Editing a minibinder against the DsbD thioredoxin domain

The starting design was a 67-residue minibinder that lay with its second and third helices against the thioredoxin domain of the thiol:disulfide interchange protein DsbD from Haemophilus influenzae. All structures and binding outcomes described here were computed, not measured.

Target sequence: TTTQSAVENMPVSQVKFKQIKNTEELDRTLAENPHSIAMLDLYADWCVACKEFEKLTFSDPQVQQQFQNILLLQVNMTKNSPENKALMERFNVMGLPTILFFDQQNNEIQGSRVTGFMDADAFSNWLKALH

Starting binder sequence: QQNLSGLDEMFYYFYQKYSRELAELGLDMEDVKEIMDWFFHTQEGTPEEFEKFFRKWLKDLRRYKRR

The predicted pose of the binder on its target:
């Protein structure tokens, strides 16, 4: 393989998020997580900060490197469905964006919830601190 | 919560009131319906609270698009 420096400078493919439709699928997917951490991104098509996360933060190579070791999940909250309402109620989600993090026991990591935009440097450091 | 008839009247009111801004931002009726429906079914707010949220949303979107 290439040296550490060469690996860090290589373009990183954008990691794909698994789309979650309901609480049962979430629970099943978390139970099968091969990583130590899972991330659940609740977004909506109209959510400006969510668009900023995608454009400026998630796409950044530093963040993409961290994403290689995280189970990445998304819920599209654009439609007001019973399934979406149940997810918001289960986690007491008050608005968007909201990003939740889960440990190896599938419990939400206390103090880890992100509810506002973070640039790539801040978010990369946030991800590193979850350990 | 608002009944469906009241929500439709509010939708028409806000869509007309902000029509110029919506057109400038390339937003259509469905965009407004989606965010209004989300707000009133998830936030349990008043029309006044929605309007504050909506104005902030338009401002943020304008900033996002200007870049």
């Amino acid at each position: 393989t290439t040296t550490q420096s060469a690996v860090e400078n290589m373009p990183v493919s954008q990691v794909k998020f698994k789309q979650i439709k309901n609480t049962e699928e979430l629970d099943r997917t978390l139970a099968e997580n091969p990583h130590s951490i899972a991330m659940l991104d609740l977004y909506a098509d109209w959510c400006v900060a969510c668009k900023e996360f995608e454009k400026l933060t998630f796409s950044d190579p530093q963040v993409q490197q961290q994403f290689q070791n995280i189970l990445l999940l998304q819920v599209n909250m654009t439609k007001n469905s019973p399934e979406n309402k149940a997810l918001m109620e289960r986690f007491n989600v008050m608005g968007l964006p909201t990003i939740l993090f889960f440990d190896q026991q599938n419990n939400e990591i206390q103090g880890s919830r992100v509810t506002g935009f973070m640039d790539a440097d801040a978010f990369s450091n946030w991800l590193k601190a979850l350990h | 919560q608002q009944n469906l008839s009241g929500l439709d009247e509010m939708f028409y009111y806000f869509y007309q009131k902000y029509s110029r801004e919506l057109a400038e931002l390339g937003l259509d009726m469905e965009d407004v319906k989606e965010i209004m429906d989300w707000f009133f079914h998830t936030q349990e707010g008043t029309p006044e609270e929605f309007e504050k949220f909506f104005r902030k949303w338009l401002k943020d979107l304008r900033r996002y698009k200007r870049r």

The binder's I35, W38, F53 and W57 gathered around the target's loop residue W46, and W57 also hydrogen-bonded to its backbone. Along the binder's second helix, E34, H41, T42 and Q43 met the target's T78, N80, M88 and M94, respectively. The third helix followed a helical stretch of the target: binder D60 and L61 rested on V48, R63 formed a salt bridge with E52, and Y64 lay across V48, K51, E52 and K55. The binder's terminal R67 sat near the like charge of the target's K55. Each round edited the incumbent, the best design up to that point, and was compared with it.

Round 1 changed D to L at position 37, in the second helix, and predicted binding was reduced. The aspartate had only grazed the target's N80, and the variant could not be placed on the target with confidence. A hydrophobic side chain may have been a poor neighbor for that polar loop, but so faint a contact explained little. The incumbent stayed.

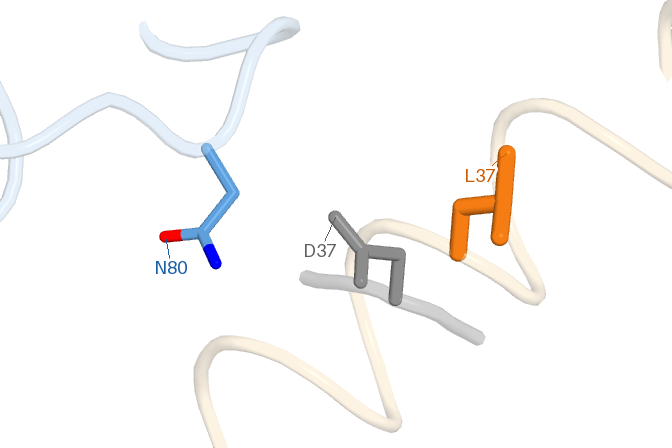
D to L at binder position 37 near the target's N80, with the old side chain in gray, the new one in orange and target residues in blue. The close-ups each come from a single predicted structure, whose polar contacts are dashed; a bond that most other predictions lack is treated as absent in the text.

In round 2, Y to I at position 64 made predicted binding much weaker. The tyrosine had spread over the target's V48, K51, E52 and K55, whereas the isoleucine variant had no reliable docked structure. A broad ring can cover the carbon stretches of lysine and glutamate side chains, which a short, branched residue probably could not reach. The edit was dropped.

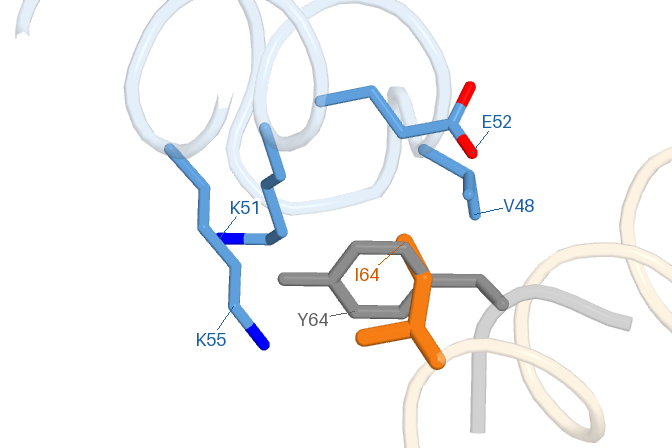
Y to I at binder position 64, with the target's V48, K51, E52 and K55.

Round 3 tried D to S at position 60, which the calculation strongly disfavored. The aspartate had leaned on the target's V48 from the third helix, and with serine the binding arrangement became uncertain. Its size or its charge might have mattered, although touching a valine did not by itself account for such a large loss. D60 remained.

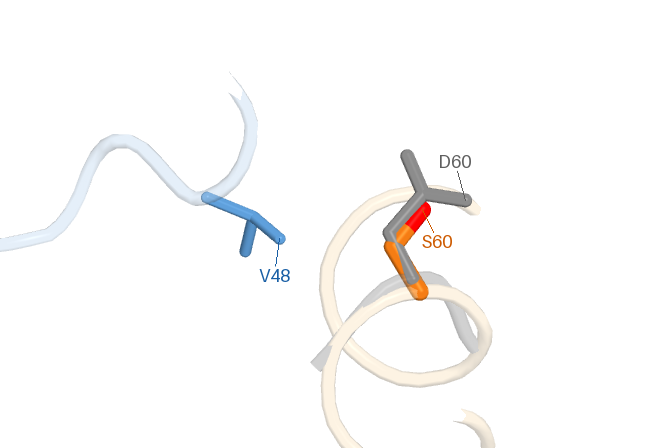
D to S at binder position 60 beside the target's V48, with the variant laid onto the earlier design's pose.

Round 4 replaced F with L at position 53, and the variant was predicted to bind far more weakly. F53, in the third helix, had been part of the cluster around the target's W46, and no dependable pose emerged with leucine. The ring may have supported that cluster, or the binder's own core, in a way the smaller side chain could not. Phenylalanine was retained.

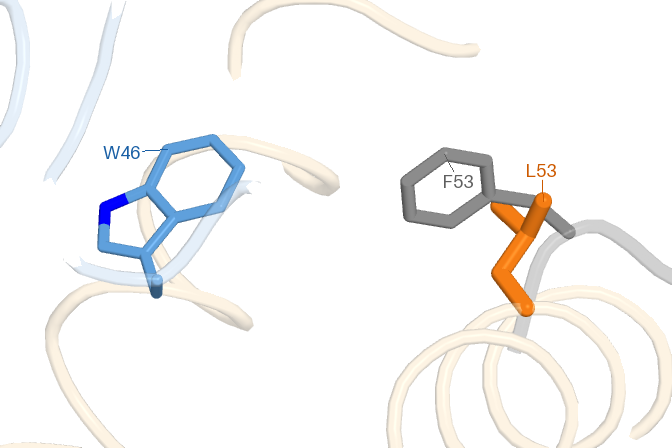
F to L at binder position 53, with the target's W46.

With Q to M at position 1 in round 5, predicted binding was essentially unchanged. Neither residue made a lasting contact with the target from this loose end of the chain, so the incumbent stood.

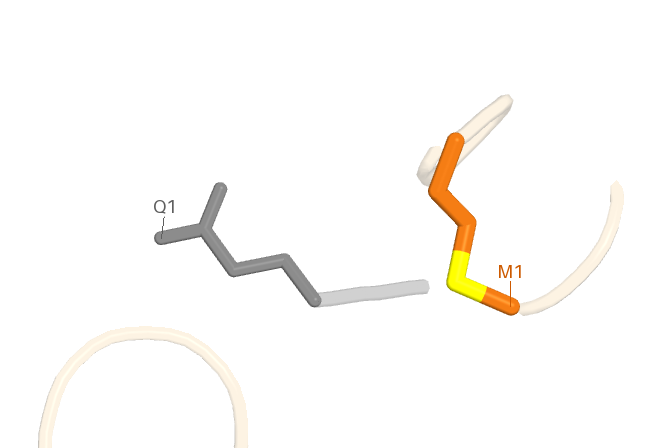
Q to M at binder position 1, with the old binder laid onto the new pose and no target residue close enough to be drawn.

Round 6 combined D to S at position 37 with Y to W at position 64, and the pair was expected to hurt binding. The variant lacked a trustworthy pose, so nothing could be said about what replaced the light touch of D37 on the target's N80 or the packing of Y64 from V48 to K55. Neither edit was tested alone, leaving the cause open, and both were discarded.

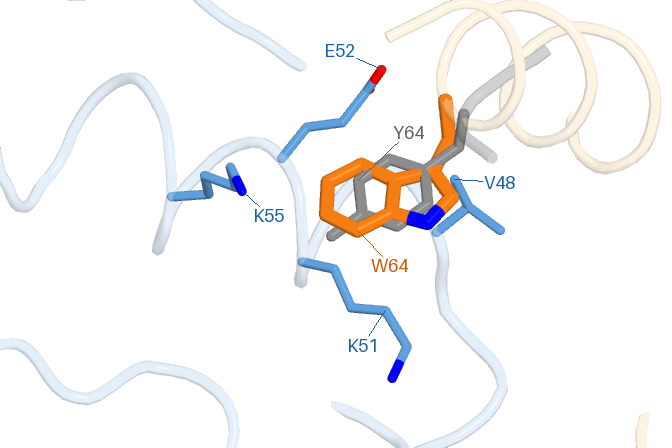
Y to W at binder position 64, one of the round's two edits, with the target's V48, K51, E52 and K55.

Round 7 changed H to F at position 41 and left predicted binding about the same. Histidine had both packed against and hydrogen-bonded to the target's N80. Phenylalanine kept the packing and reached the target's K85, but its ring could not form that bond. Elsewhere, binder D37 gained a backbone hydrogen bond with N80, and R67 no longer sat close to the target's K55. Gains and losses may have cancelled, and H41 stayed.

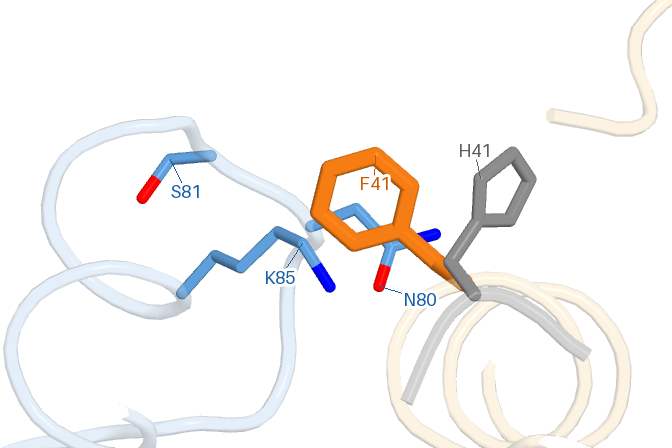
H to F at binder position 41, with the target's N80, S81 and K85.

In round 8, Q to L at position 43 gave weaker predicted binding. The glutamine had hydrogen-bonded to the backbone of the target's M94, and the leucine variant did not settle into a credible pose. Exposed loop backbone offers polar groups that an amide can pair with and leucine cannot, a plausible reason for the loss. The edit was not kept.

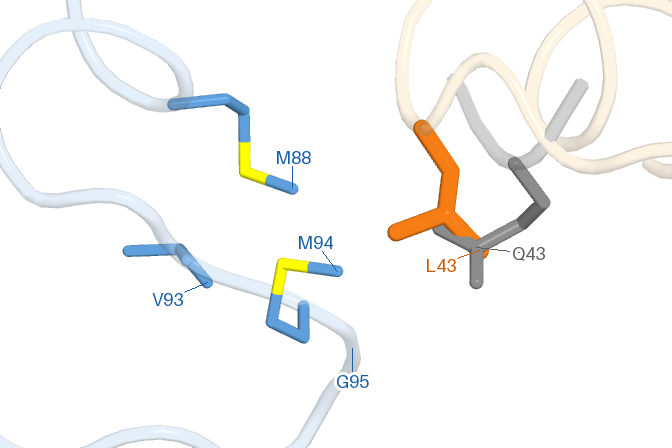
Q to L at binder position 43, with the target's M88, V93, M94 and G95.

Round 9 put I in place of D at position 60, and predicted binding was greatly reduced. Isoleucine might have seemed a natural partner for the target's V48, yet the model could not position this variant confidently. Since both a small polar residue and a hydrophobic one fared badly here, the aspartate probably contributed something beyond packing. It was again retained.

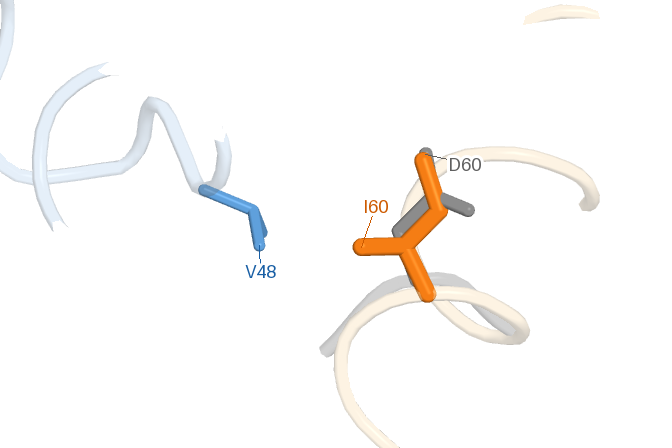
D to I at binder position 60 beside the target's V48, with the variant laid onto the earlier design's pose.

Round 10 changed D to L at position 31, and predicted binding improved. The aspartate, in the second helix, had made no consistent contact, while leucine packed against the target's D45 and W46. The edit likely helped by covering more of the tryptophan and removing a negative charge near D45. Meanwhile, binder W38 lost contact with the target's L96, F53 lost contact with W46, and R67 was no longer close to K55. This variant became the incumbent.

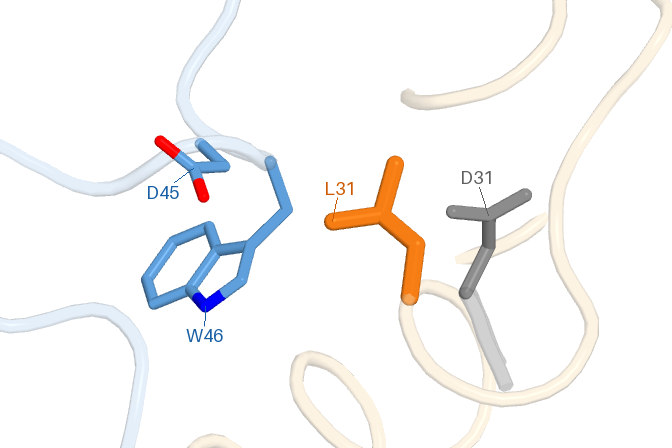
D to L at binder position 31, with the target's D45 and W46.

Round 11 shortened E to D at position 34, and the result was predicted to bind much more tightly. Glutamate had packed only on the target's T78. Aspartate kept that contact and added packing and a salt bridge with the target's K79. The charge was the same, so the shorter side chain presumably held it in a better place to meet the lysine. D34 was carried forward.

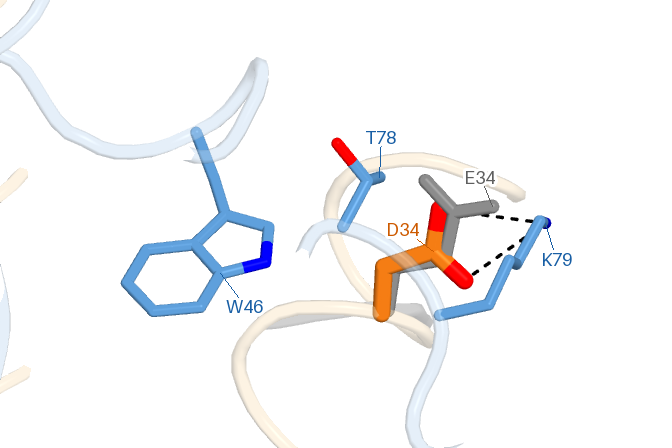
E to D at binder position 34, with the target's W46, T78 and K79.

Round 12 paired I to L at position 35 with R to Q at position 67, a combination favored by the calculation. L35 packed on the target's W46, as isoleucine had. In the incumbent, R67 had come to form a salt bridge with the target's E52 and a backbone hydrogen bond with K55, and Q67 kept only the latter. Binder T42 also lost its contact with the target's M88. Leucine may have suited the helix better, or glutamine may have eased repulsion from nearby lysines, but the contacts did not explain the gain and neither edit was isolated. Both entered the incumbent.

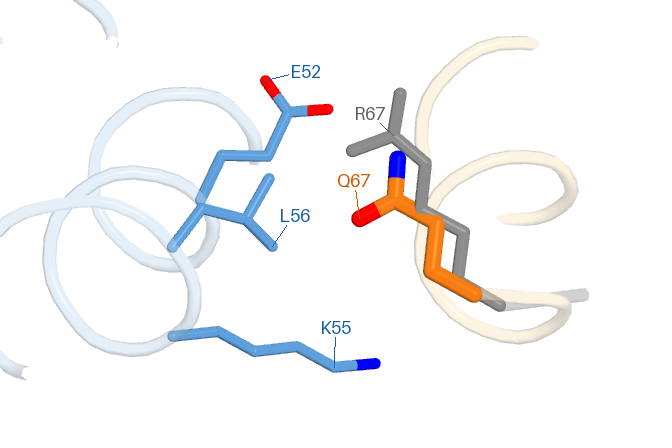
R to Q at binder position 67, one of the round's two edits, with the target's E52, K55 and L56.

Round 13 made L to Y at position 31 together with D to N at position 60, and predicted binding fell sharply. Y31 still packed on the target's D45 and W46 and added a hydrogen bond to the D45 backbone, while N60 still touched V48. These contacts gave no reason for the drop. A need for negative charge at position 60 would fit all the substitutions there, but the bulkier tyrosine could also have been responsible. Neither edit was kept.

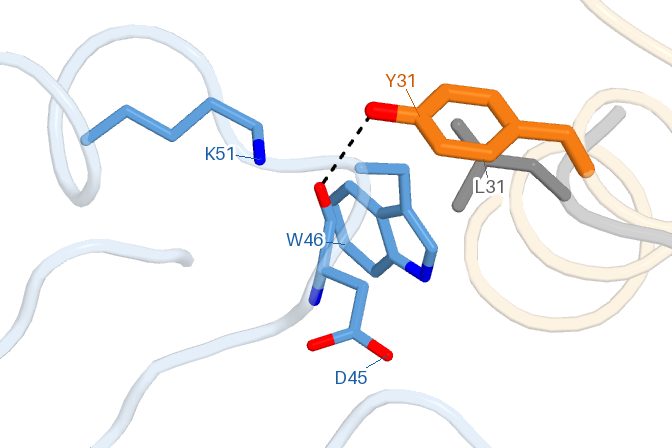
L to Y at binder position 31, one of the round's two edits, with the target's D45, W46 and K51.

Round 14 tested Y to F at position 64, with no appreciable change in predicted binding. The incumbent's tyrosine lay on the target's K51, E52 and K55, and phenylalanine covered these as well as V48. Set beside the isoleucine result, this suggested that the ring mattered and the hydroxyl was dispensable. Y64 stayed.

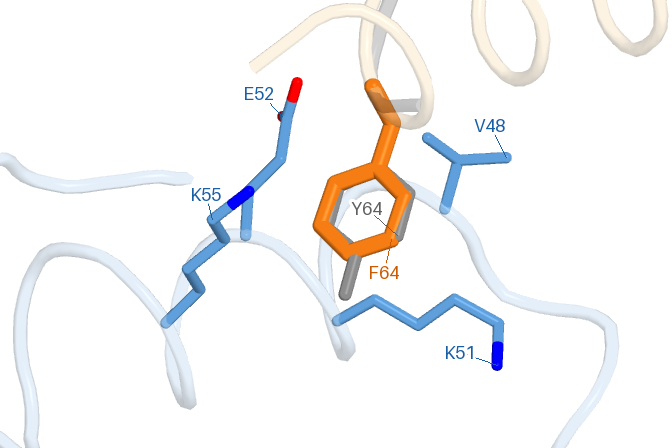
Y to F at binder position 64, with the target's V48, K51, E52 and K55.

In round 15, L to W at position 61 made predicted binding stronger. Leucine had touched only the target's V48, whereas tryptophan also extended to K51, and binder Y64 gained a backbone hydrogen bond with K55. The large ring probably buried more of the target helix, including the carbon chain of K51. W61 joined the incumbent.

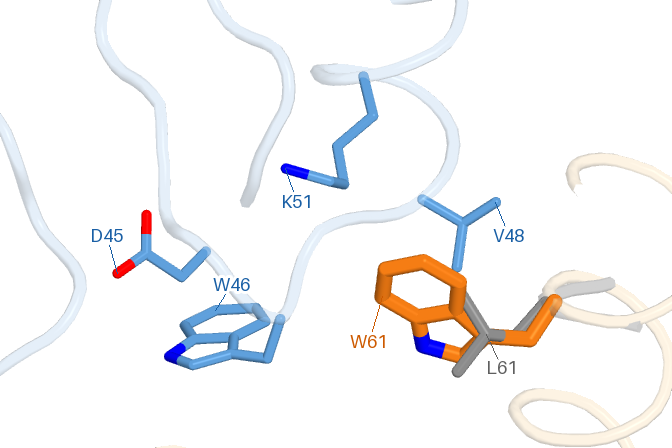
L to W at binder position 61, with the target's D45, W46, V48 and K51.

Round 16 changed W to F at position 38, and predicted binding stayed roughly level. Phenylalanine preserved the packing on the target's W46 and added contact with M88, while binder Y64 lost its backbone hydrogen bond with K55. Either ring appeared adequate beside W46, and the incumbent was kept.

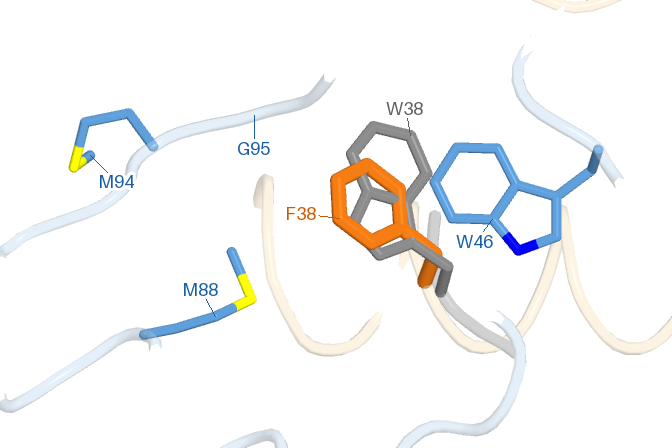
W to F at binder position 38, with the target's W46, M88, M94 and G95.

The best design overall came from round 15 and carried L31, D34, L35, W61 and Q67. It was predicted to bind much more tightly than the starting design, with a confidently modelled interface in which binder E30 also formed a salt bridge with the target's K79.

Final binder sequence: QQNLSGLDEMFYYFYQKYSRELAELGLDMELVKDLMDWFFHTQEGTPEEFEKFFRKWLKDWRRYKRQ

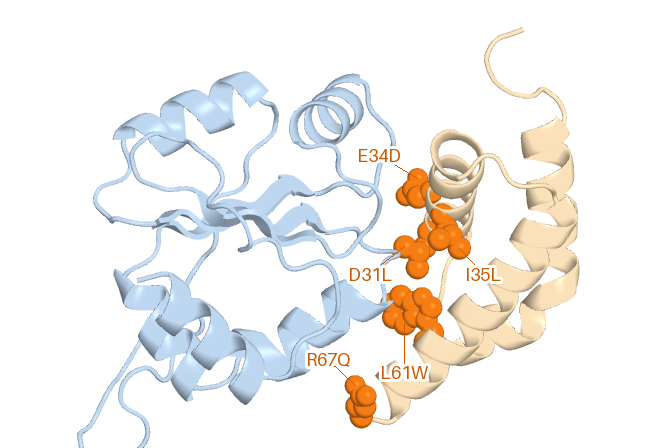
The final complex, with the target in pale blue, the binder in pale orange and the side chains that differ from the start as orange spheres.

The predictions favored a binder that surrounded the target's W46 with hydrophobic side chains: leucine at position 31, an aliphatic residue at 35, and W or F at 38. Binder W57, never edited, supplied further packing and a backbone hydrogen bond. At the target's K79, they favored the short acidic D34, accompanied by the untested E30. Along the target helix from V48 to K55, they favored rings, W at binder position 61 and Y or F at 64, alongside D60 against V48 and the unedited R63 paired with E52. Q67 was supported only together with L35.

The calculations argued against replacing the binder's D60, trading the rings at 53 or 64 for smaller aliphatic residues, and putting leucine at 37 or 43. Added hydrophobic surface was favored where it reached the target's W46 or the V48 and K51 patch, but being next to a hydrophobic target residue was not enough to justify it.